# Sequence edits in a minibinder against a Bacteroidales phosphoglycerate mutase family protein

The target was a phosphoglycerate mutase family protein from Bacteroidales. Its binding site comprised the C-terminal strand, neighbouring helices and loops, and a largely loop-lined pocket.

Target sequence: MITLYLARHGQTVENLSRIFQGHLPGTLTEEGKKQAMELGESLRDIALDAVVSSDLQRVVDTVQLAVGSRQLPWQQTTLLREIDWGPWTGLSVGSVDLSNPPAGVETRQMMYDRAGAFLDYLWQHYDGKRVLVVAHGQINRCLEARITGVPLKELRTVPLMKNAELHRYELIRE

Starting sequence of the 64-residue binder: MIDLADGERLRVRVEILRFPGVPGEILLRADIDPADPETKRRQFAAHAELRGIDVNSPENDYED

Co-folded model of the target and the binder:
């Protein structure tokens, strides 16, 4: 069994401005910092064996505020990065044709495959453990889709997590 | 997800522990069988409904 605690980073200035963040570091707002601290309060009495997170700064900052004082084993990985928006990175969402992504935007298939690779990593290293995973909206959608058996063509049926939303999964092979 | 062996099954329990702007410790709990489409459909419909009770407009859904 794996006990997975899955969270999205706190609100950023880029979230409020409706800007494609992707691999940008991002800046937590004052509300985003408050959300991260409140996430930490929700986790206060929960025993955790490790933290695994995206290496992007907005996630690192969220993890530090949420559980930094607990000094848990913490690993960062590029497998948990947000979708690479490629040429759309830094643009306003309203300024592009969403139906026609240019070359260089990470595809939904690539995201779905990366989420699978991360779940393989969790099973190899964290079976029998309680792990906090902190990442981003699109990658968390893909993680949840793969955990629940939602196929890629139905990915839109999995709601995006809100900033600092927290889900607990118990994953049991039988 | 790791490929399951023949006859091996994955069982999934999910709980929403924190939803911004909604007080409470466990807001939603469901058992999901990944091989049964109805169990996951019910969970994600319930999650989408929870998001609809957030009095602030959801701004996180431009990712399509």
């Amino acid at each position: 069994m794996i006990t997975l605690y899955l969270a999205r980073h706190g609100q950023t200035v880029e979230n409020l401005s409706r800007i494609f963040q992707g691999h940008l570091p991002g800046t937590l707002t004052e509300e985003g910092k408050k959300q991260a601290m409140e996430l930490g309060e929700s986790l206060r009495d929960i025993a955790l064996d490790a933290v695994v997170s995206s290496d992007l700064q907005r996630v690192v900052d969220t993890v530090q505020l949420a559980v930094g004082s607990r000094q848990l084993p913490w690993q960062q990985t590029t497998l948990l990065r947000e979708i690479d928006w490629g040429p759309w990175t830094g643009l306003s969402v309203g300024s592009v044709d969403l139906s026609n992504p240019p070359a260089g935007v990470e595809t939904r298939q690539m995201m779905y495959d990366r989420a699978g690779a991360f779940l393989d990593y969790l099973w190899q290293h964290y079976d029998g453990k309680r792990v906090l995973v902190v990442a981003h909206g699109q990658i968390n959608r893909c993680l949840e889709a793969r955990i629940t058996g939602v196929p890629l063509k139905e990915l839109r049926t999995v709601p995006l997590m809100k900033n600092a939303e927290l889900h607990r999964y118990e994953l049991i092979r039988e | 997800m790791i490929d399951l062996a023949d006859g091996e099954r994955l069982r999934v329990r999910v709980e929403i522990l924190r939803f911004p702007g909604v007080p409470g410790e466990i807001l939603l709990r469901a058992d999901i069988d990944p091989a049964d489409p109805e169990t996951k459909r019910r969970q994600f419909a319930a999650h989408a409904e929870l998001r609809g009770i957030d009095v602030n407009s959801p701004e996180n859904d431009y990712e399509d």

The binder's first strand paired with the target's C-terminal strand, while its first helix lay against target Thr148 and Pro159. Each trial made one edit to the parent sequence, the best design up to that point. All structures and binding outcomes were computed, and none was measured experimentally.

## 1. Asp64Asn

For the Asp64Asn variant, the interface was predicted to bind about as well as before, and the edit was not retained. The binder's terminal aspartate had no stable contact. Asparagine hydrogen-bonded to target Trp85 and the backbone of Ile19, Gln21 and Gly22, and packed against Phe20 and Glu82. These added contacts brought no evident advantage in this background.

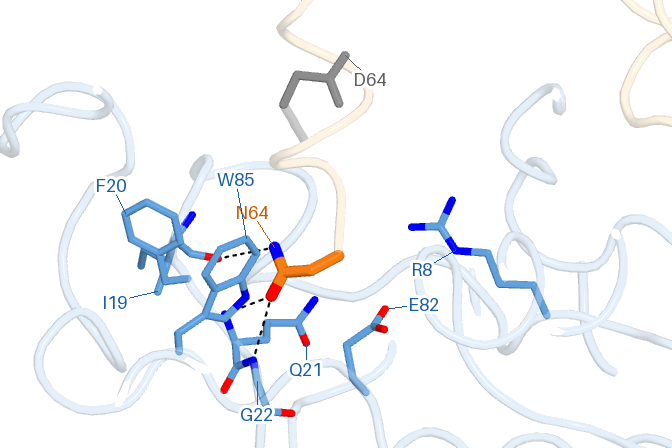
Asp64Asn near target Gln21, Glu82 and Trp85, with the old binder laid onto the new pose, the old side chain gray, the new one orange and target residues blue. Throughout, dashed lines are the polar contacts of just the one model drawn; the description keeps to bonds found in a majority of the models.

## 2. Glu15Lys

The Glu15Lys variant was modelled as a weaker binder than the parent sequence and was discarded. In the first strand, Glu15 had joined target Arg168 through a backbone hydrogen bond and a salt bridge. Repulsion between lysine and that arginine was a plausible cause, although the variant could not be placed reliably on the target.

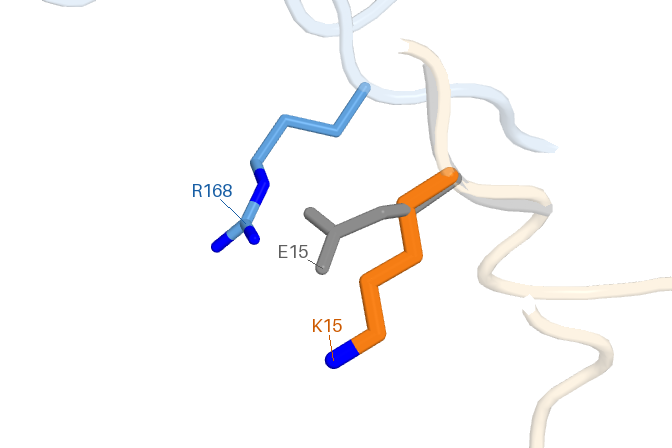
Glu15Lys beside target Arg168.

## 3. Leu4Pro

In the predictions, Leu4Pro appeared to compromise binding, so leucine stayed. This loop residue had only grazed target Arg173, and the variant gave no dependable bound structure. Contacts did not explain the loss, though proline may have restricted the loop's backbone unfavourably.

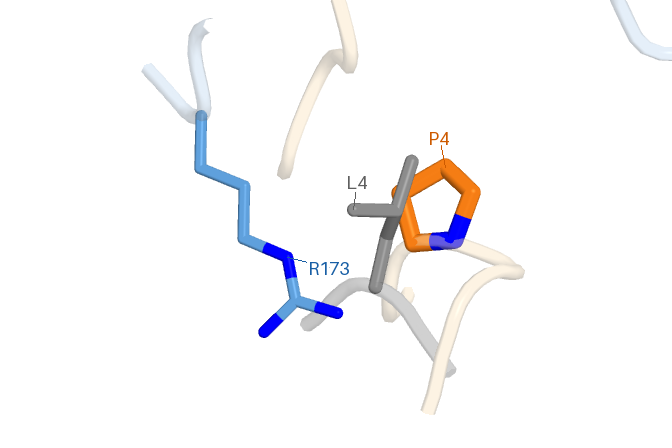
Leu4Pro beside target Arg173.

## 4. Tyr62Ile

With Tyr62Ile, computed binding at the interface was essentially unchanged, and the parent sequence stood. Tyrosine in the second helix had rested on target Val93; isoleucine reached both Val93 and Leu98. The patch seemed to accept aliphatic as well as aromatic packing.

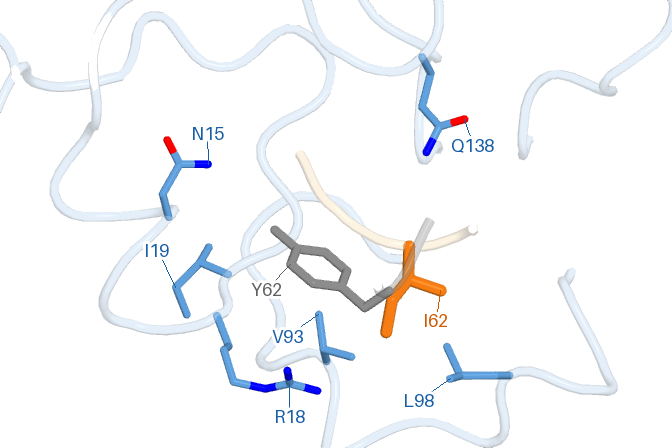
Tyr62Ile with target residues including Val93 and Leu98.

## 5. Lys40Ala

The Lys40Ala variant was predicted to be a stronger binder than the parent sequence and replaced it. From the first helix, lysine had hydrogen-bonded to the backbone of target Thr148 and Gly149 and touched Val150. Alanine kept only the packing on Thr148.

Elsewhere, binder Arg41 and Arg51 gained salt bridges to target Glu154 and Glu165, respectively, and binder Asp64 gained a backbone hydrogen bond to target Gly22. Removing the long side chain may have let the binder settle more favourably.

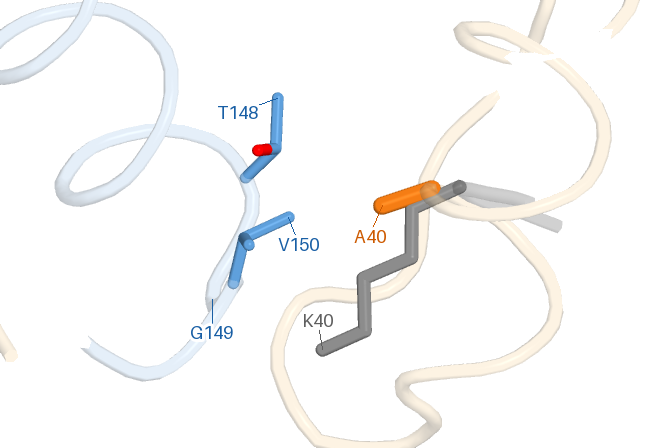
Lys40Ala beside target Thr148, Gly149 and Val150.

## 6. Glu8Asn

According to the calculations, Glu8Asn appeared to weaken binding, and it was dropped. The loop glutamate had packed against target Arg173, whereas asparagine only brushed target Glu174. Binder Ile2 also lost contact with target Trp123. A longer, acidic side chain probably suited the neighbouring arginine better, although no salt bridge was seen.

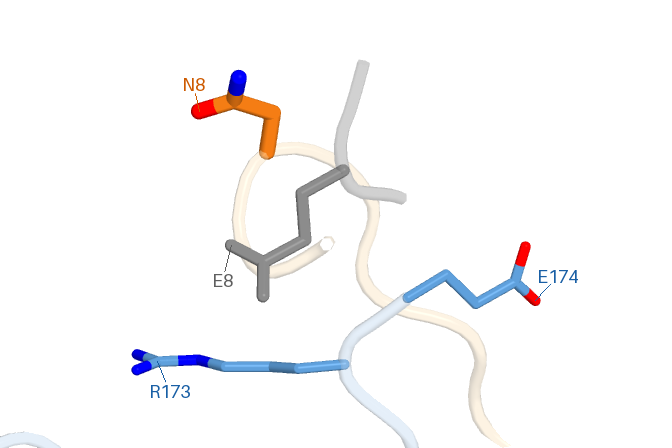
Glu8Asn beside target Arg173 and Glu174.

## 7. Asp64Asn

For Asp64Asn, now made alongside Ala40, the interface was predicted to bind better, and the edit was carried forward. In this parent sequence, aspartate already occupied the pocket, forming salt bridges with target Arg8 and Arg58 but lying close to the like-charged Glu82. Asparagine gave up those bridges and made the same contacts as in trial 1, including hydrogen bonds to the target's backbone and Trp85.

A neutral amide able to donate hydrogen bonds may have fitted this pocket better. Because the same edit had earlier been neutral, its benefit apparently depended on Ala40.

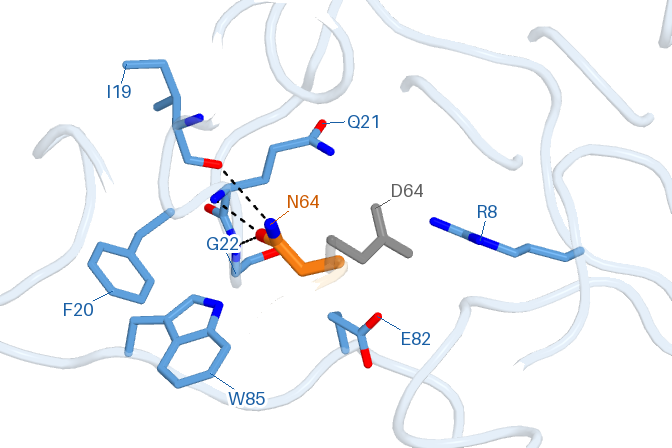
Asp64Asn among target Arg8, Ile19, Phe20, Gln21, Gly22, Glu82 and Trp85.

## 8. Glu63Leu

The Glu63Leu variant was computed to bind more weakly than the parent sequence and was set aside. In the binder's tail, glutamate had formed a salt bridge with target Arg8 and packed against Leu160. Leucine preserved only the backbone hydrogen bond to target Gln138, suggesting that the negative charge mattered here.

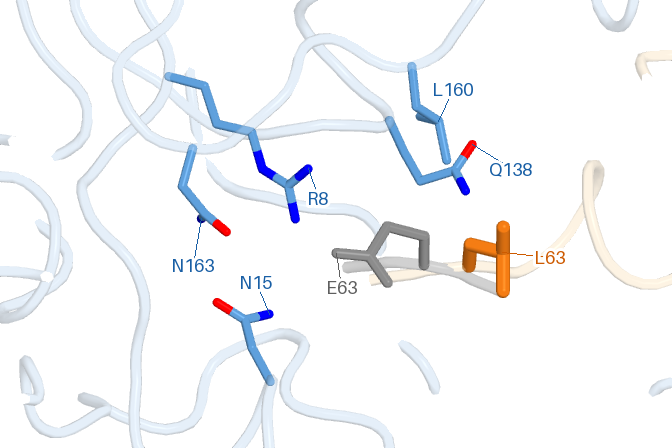
Glu63Leu with target residues including Arg8, Gln138 and Leu160.

## 9. Leu4Phe

In the models, Leu4Phe appeared neutral for binding and was not adopted. Phenylalanine lay against target Trp123 and Arg173, where leucine had scarcely reached the arginine. Together with trial 3, this suggested that the loop tolerated extra bulk more readily than a constrained backbone.

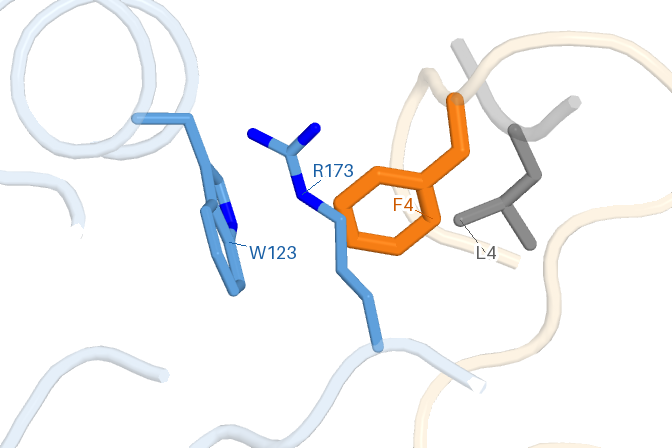
Leu4Phe beside target Trp123 and Arg173.

## 10. Gln43Phe

For the Gln43Phe variant, predicted binding at the interface improved, making it the new parent sequence. Neither residue at this first-helix position made a persistent target contact. Binder Arg51 gained a hydrogen bond to the backbone of target Leu160, while some packing elsewhere was lost. The contacts offered no clear explanation, and the effect may have arisen within the binder's own fold.

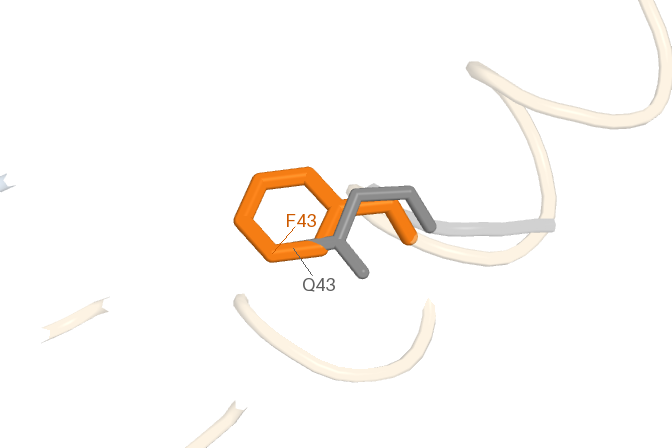
Gln43Phe, with no target residue near enough to be drawn.

## 11. Phe44His

The Phe44His variant was comparable to the parent sequence in modelled binding, so phenylalanine remained. From the first helix, it had covered target Glu144, Thr148, Val150, Val158 and Pro159. Histidine lost Glu144 and Val150 but hydrogen-bonded to Thr148, which perhaps offset the reduced packing.

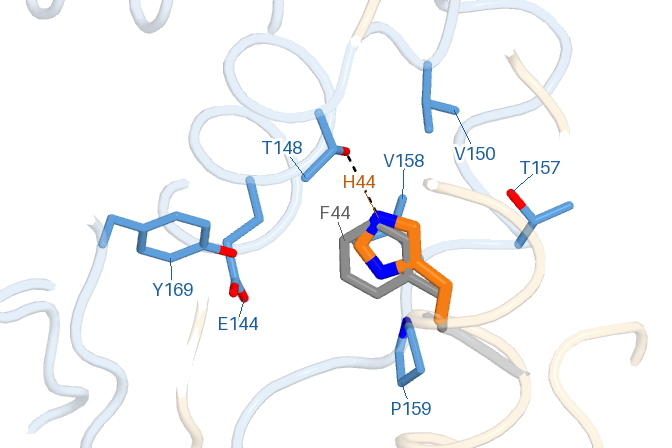
Phe44His with target residues including Thr148, Val150, Val158 and Pro159.

## 12. Tyr62Phe

By prediction, Tyr62Phe appeared to leave binding unchanged, and it was not kept. Tyrosine by now rested against target Phe20, Trp85 and Leu98. Phenylalanine preserved these contacts and added Trp88. As with isoleucine earlier, the hydroxyl seemed dispensable on this hydrophobic surface.

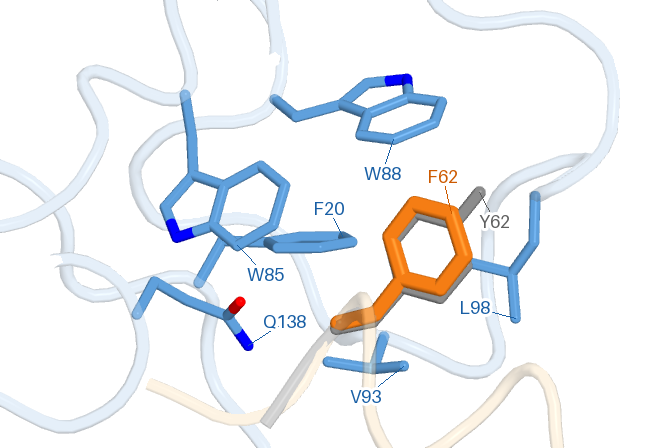
Tyr62Phe with target residues including Phe20, Trp85, Trp88 and Leu98.

## 13. Ile2Tyr

With Ile2Tyr, the interface was expected to bind much as before, and isoleucine was retained. Both residues packed on target Trp123 from the N-terminal loop. Tyrosine also reached target Gly116 and Leu119, and its backbone hydrogen-bonded to Asp120, but the broader footprint gave no apparent benefit.

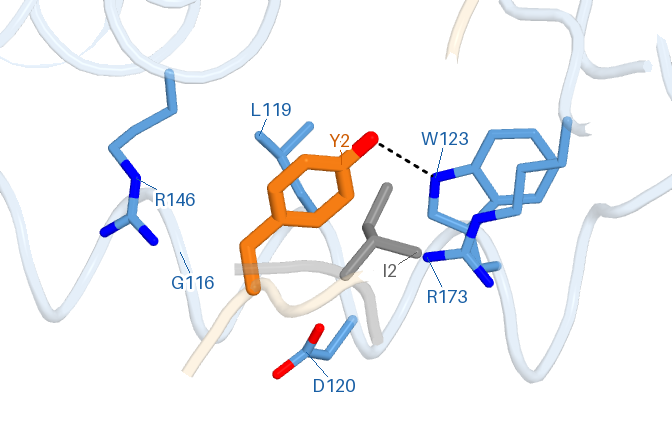
Ile2Tyr with target residues including Gly116, Leu119, Asp120 and Trp123.

## 14. Phe19Ile

The Phe19Ile variant was a stronger predicted binder than the parent sequence and succeeded it. Just beyond the first strand, phenylalanine had touched target Lys162 and Glu165; isoleucine touched only Glu165. Binder Arg51 regained its salt bridge to that glutamate, and binder Ala40 again met target Thr148. The smaller side chain may have left room for these interactions.

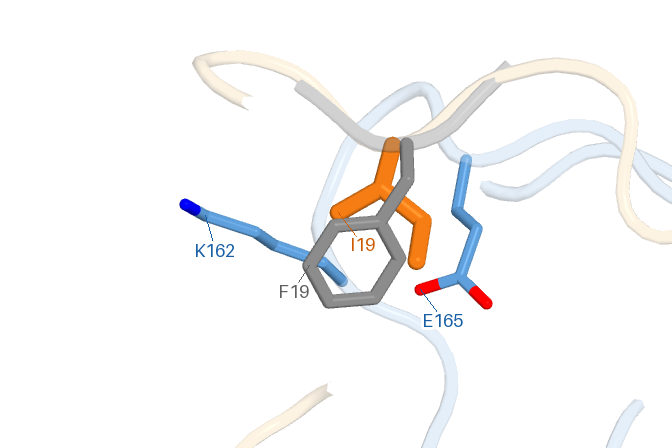
Phe19Ile beside target Lys162 and Glu165.

## 15. Asn60Ser

In the calculations, Asn60Ser appeared to have little effect on binding and was not carried forward. In the second helix, the asparagine backbone had hydrogen-bonded to target Gln138 and Arg141. Serine kept the first bond and engaged Arg141 through its side chain, so preserving both partners may have been sufficient.

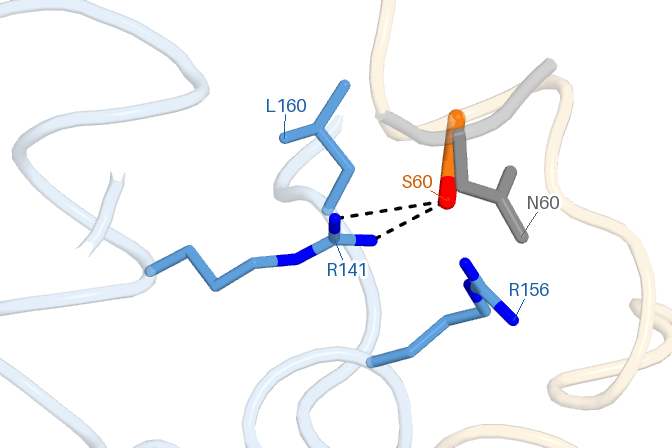
Asn60Ser near target Arg141, Arg156 and Leu160.

## 16. Arg18Leu

For the Arg18Leu variant, the interface was predicted to bind about equally well, leaving the parent sequence in place. At the end of the binder's first strand, leucine lost arginine's salt bridge to target Glu38 and its hydrogen bond to the Ala164 backbone. It maintained packing on target Leu39 and backbone pairing with Leu166, which were possibly the more important interactions.

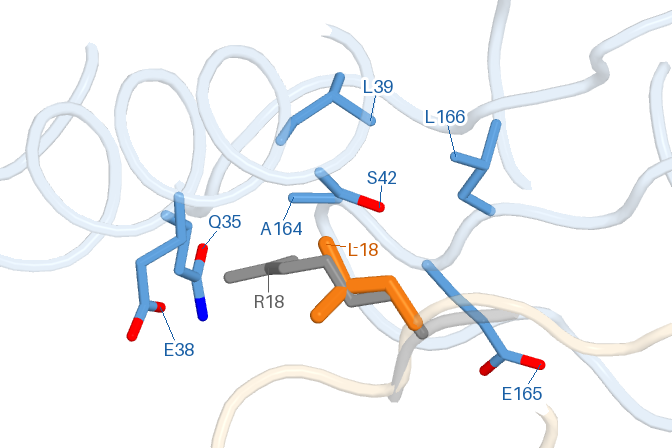
Arg18Leu with target residues including Glu38, Leu39, Ala164 and Leu166.

## The final design and the target's preferences

The best design carried Phe19Ile + Lys40Ala + Gln43Phe + Asp64Asn and was predicted to bind far better than the starting sequence, with a confidently modelled interface.

Final sequence: MIDLADGERLRVRVEILRIPGVPGEILLRADIDPADPETARRFFAAHAELRGIDVNSPENDYEN

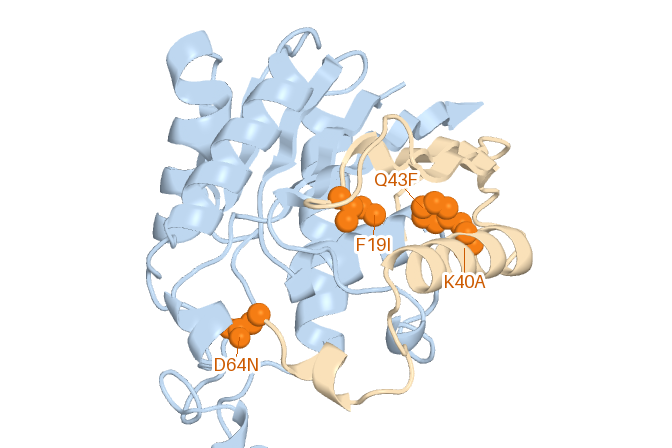
The whole final complex, with the target pale blue, the binder pale orange and side chains that differ from the start as orange spheres.

The predictions favoured a binder that engaged three regions. First, binder residues 9 to 18 paired with the target's C-terminal strand. Hydrophobic residues at 10, 12, 14, 16 and 17 supplied packing, although none was varied. Glutamate was preferred at binder positions 8 and 15, opposite target Arg173 and Arg168, and isoleucine was preferred to phenylalanine at 19.

Second, the first helix covered the surface around target Thr148 and Pro159. It fared best with a small residue at 40 and phenylalanine at the non-contacting position 43, while either ring tested served at 44.

Third, the binder's C-terminal end occupied the pocket. It accepted any of the hydrophobic side chains tried at 62, and favoured glutamate at 63 against target Arg8 and, once Ala40 was present, a neutral amide at 64 near target Glu82.

The predictions argued against proline at binder position 4, lysine at 15, and removal of the acids at 8 and 63. Enlarging the side chains at 2 and 4 added contacts without improving computed binding.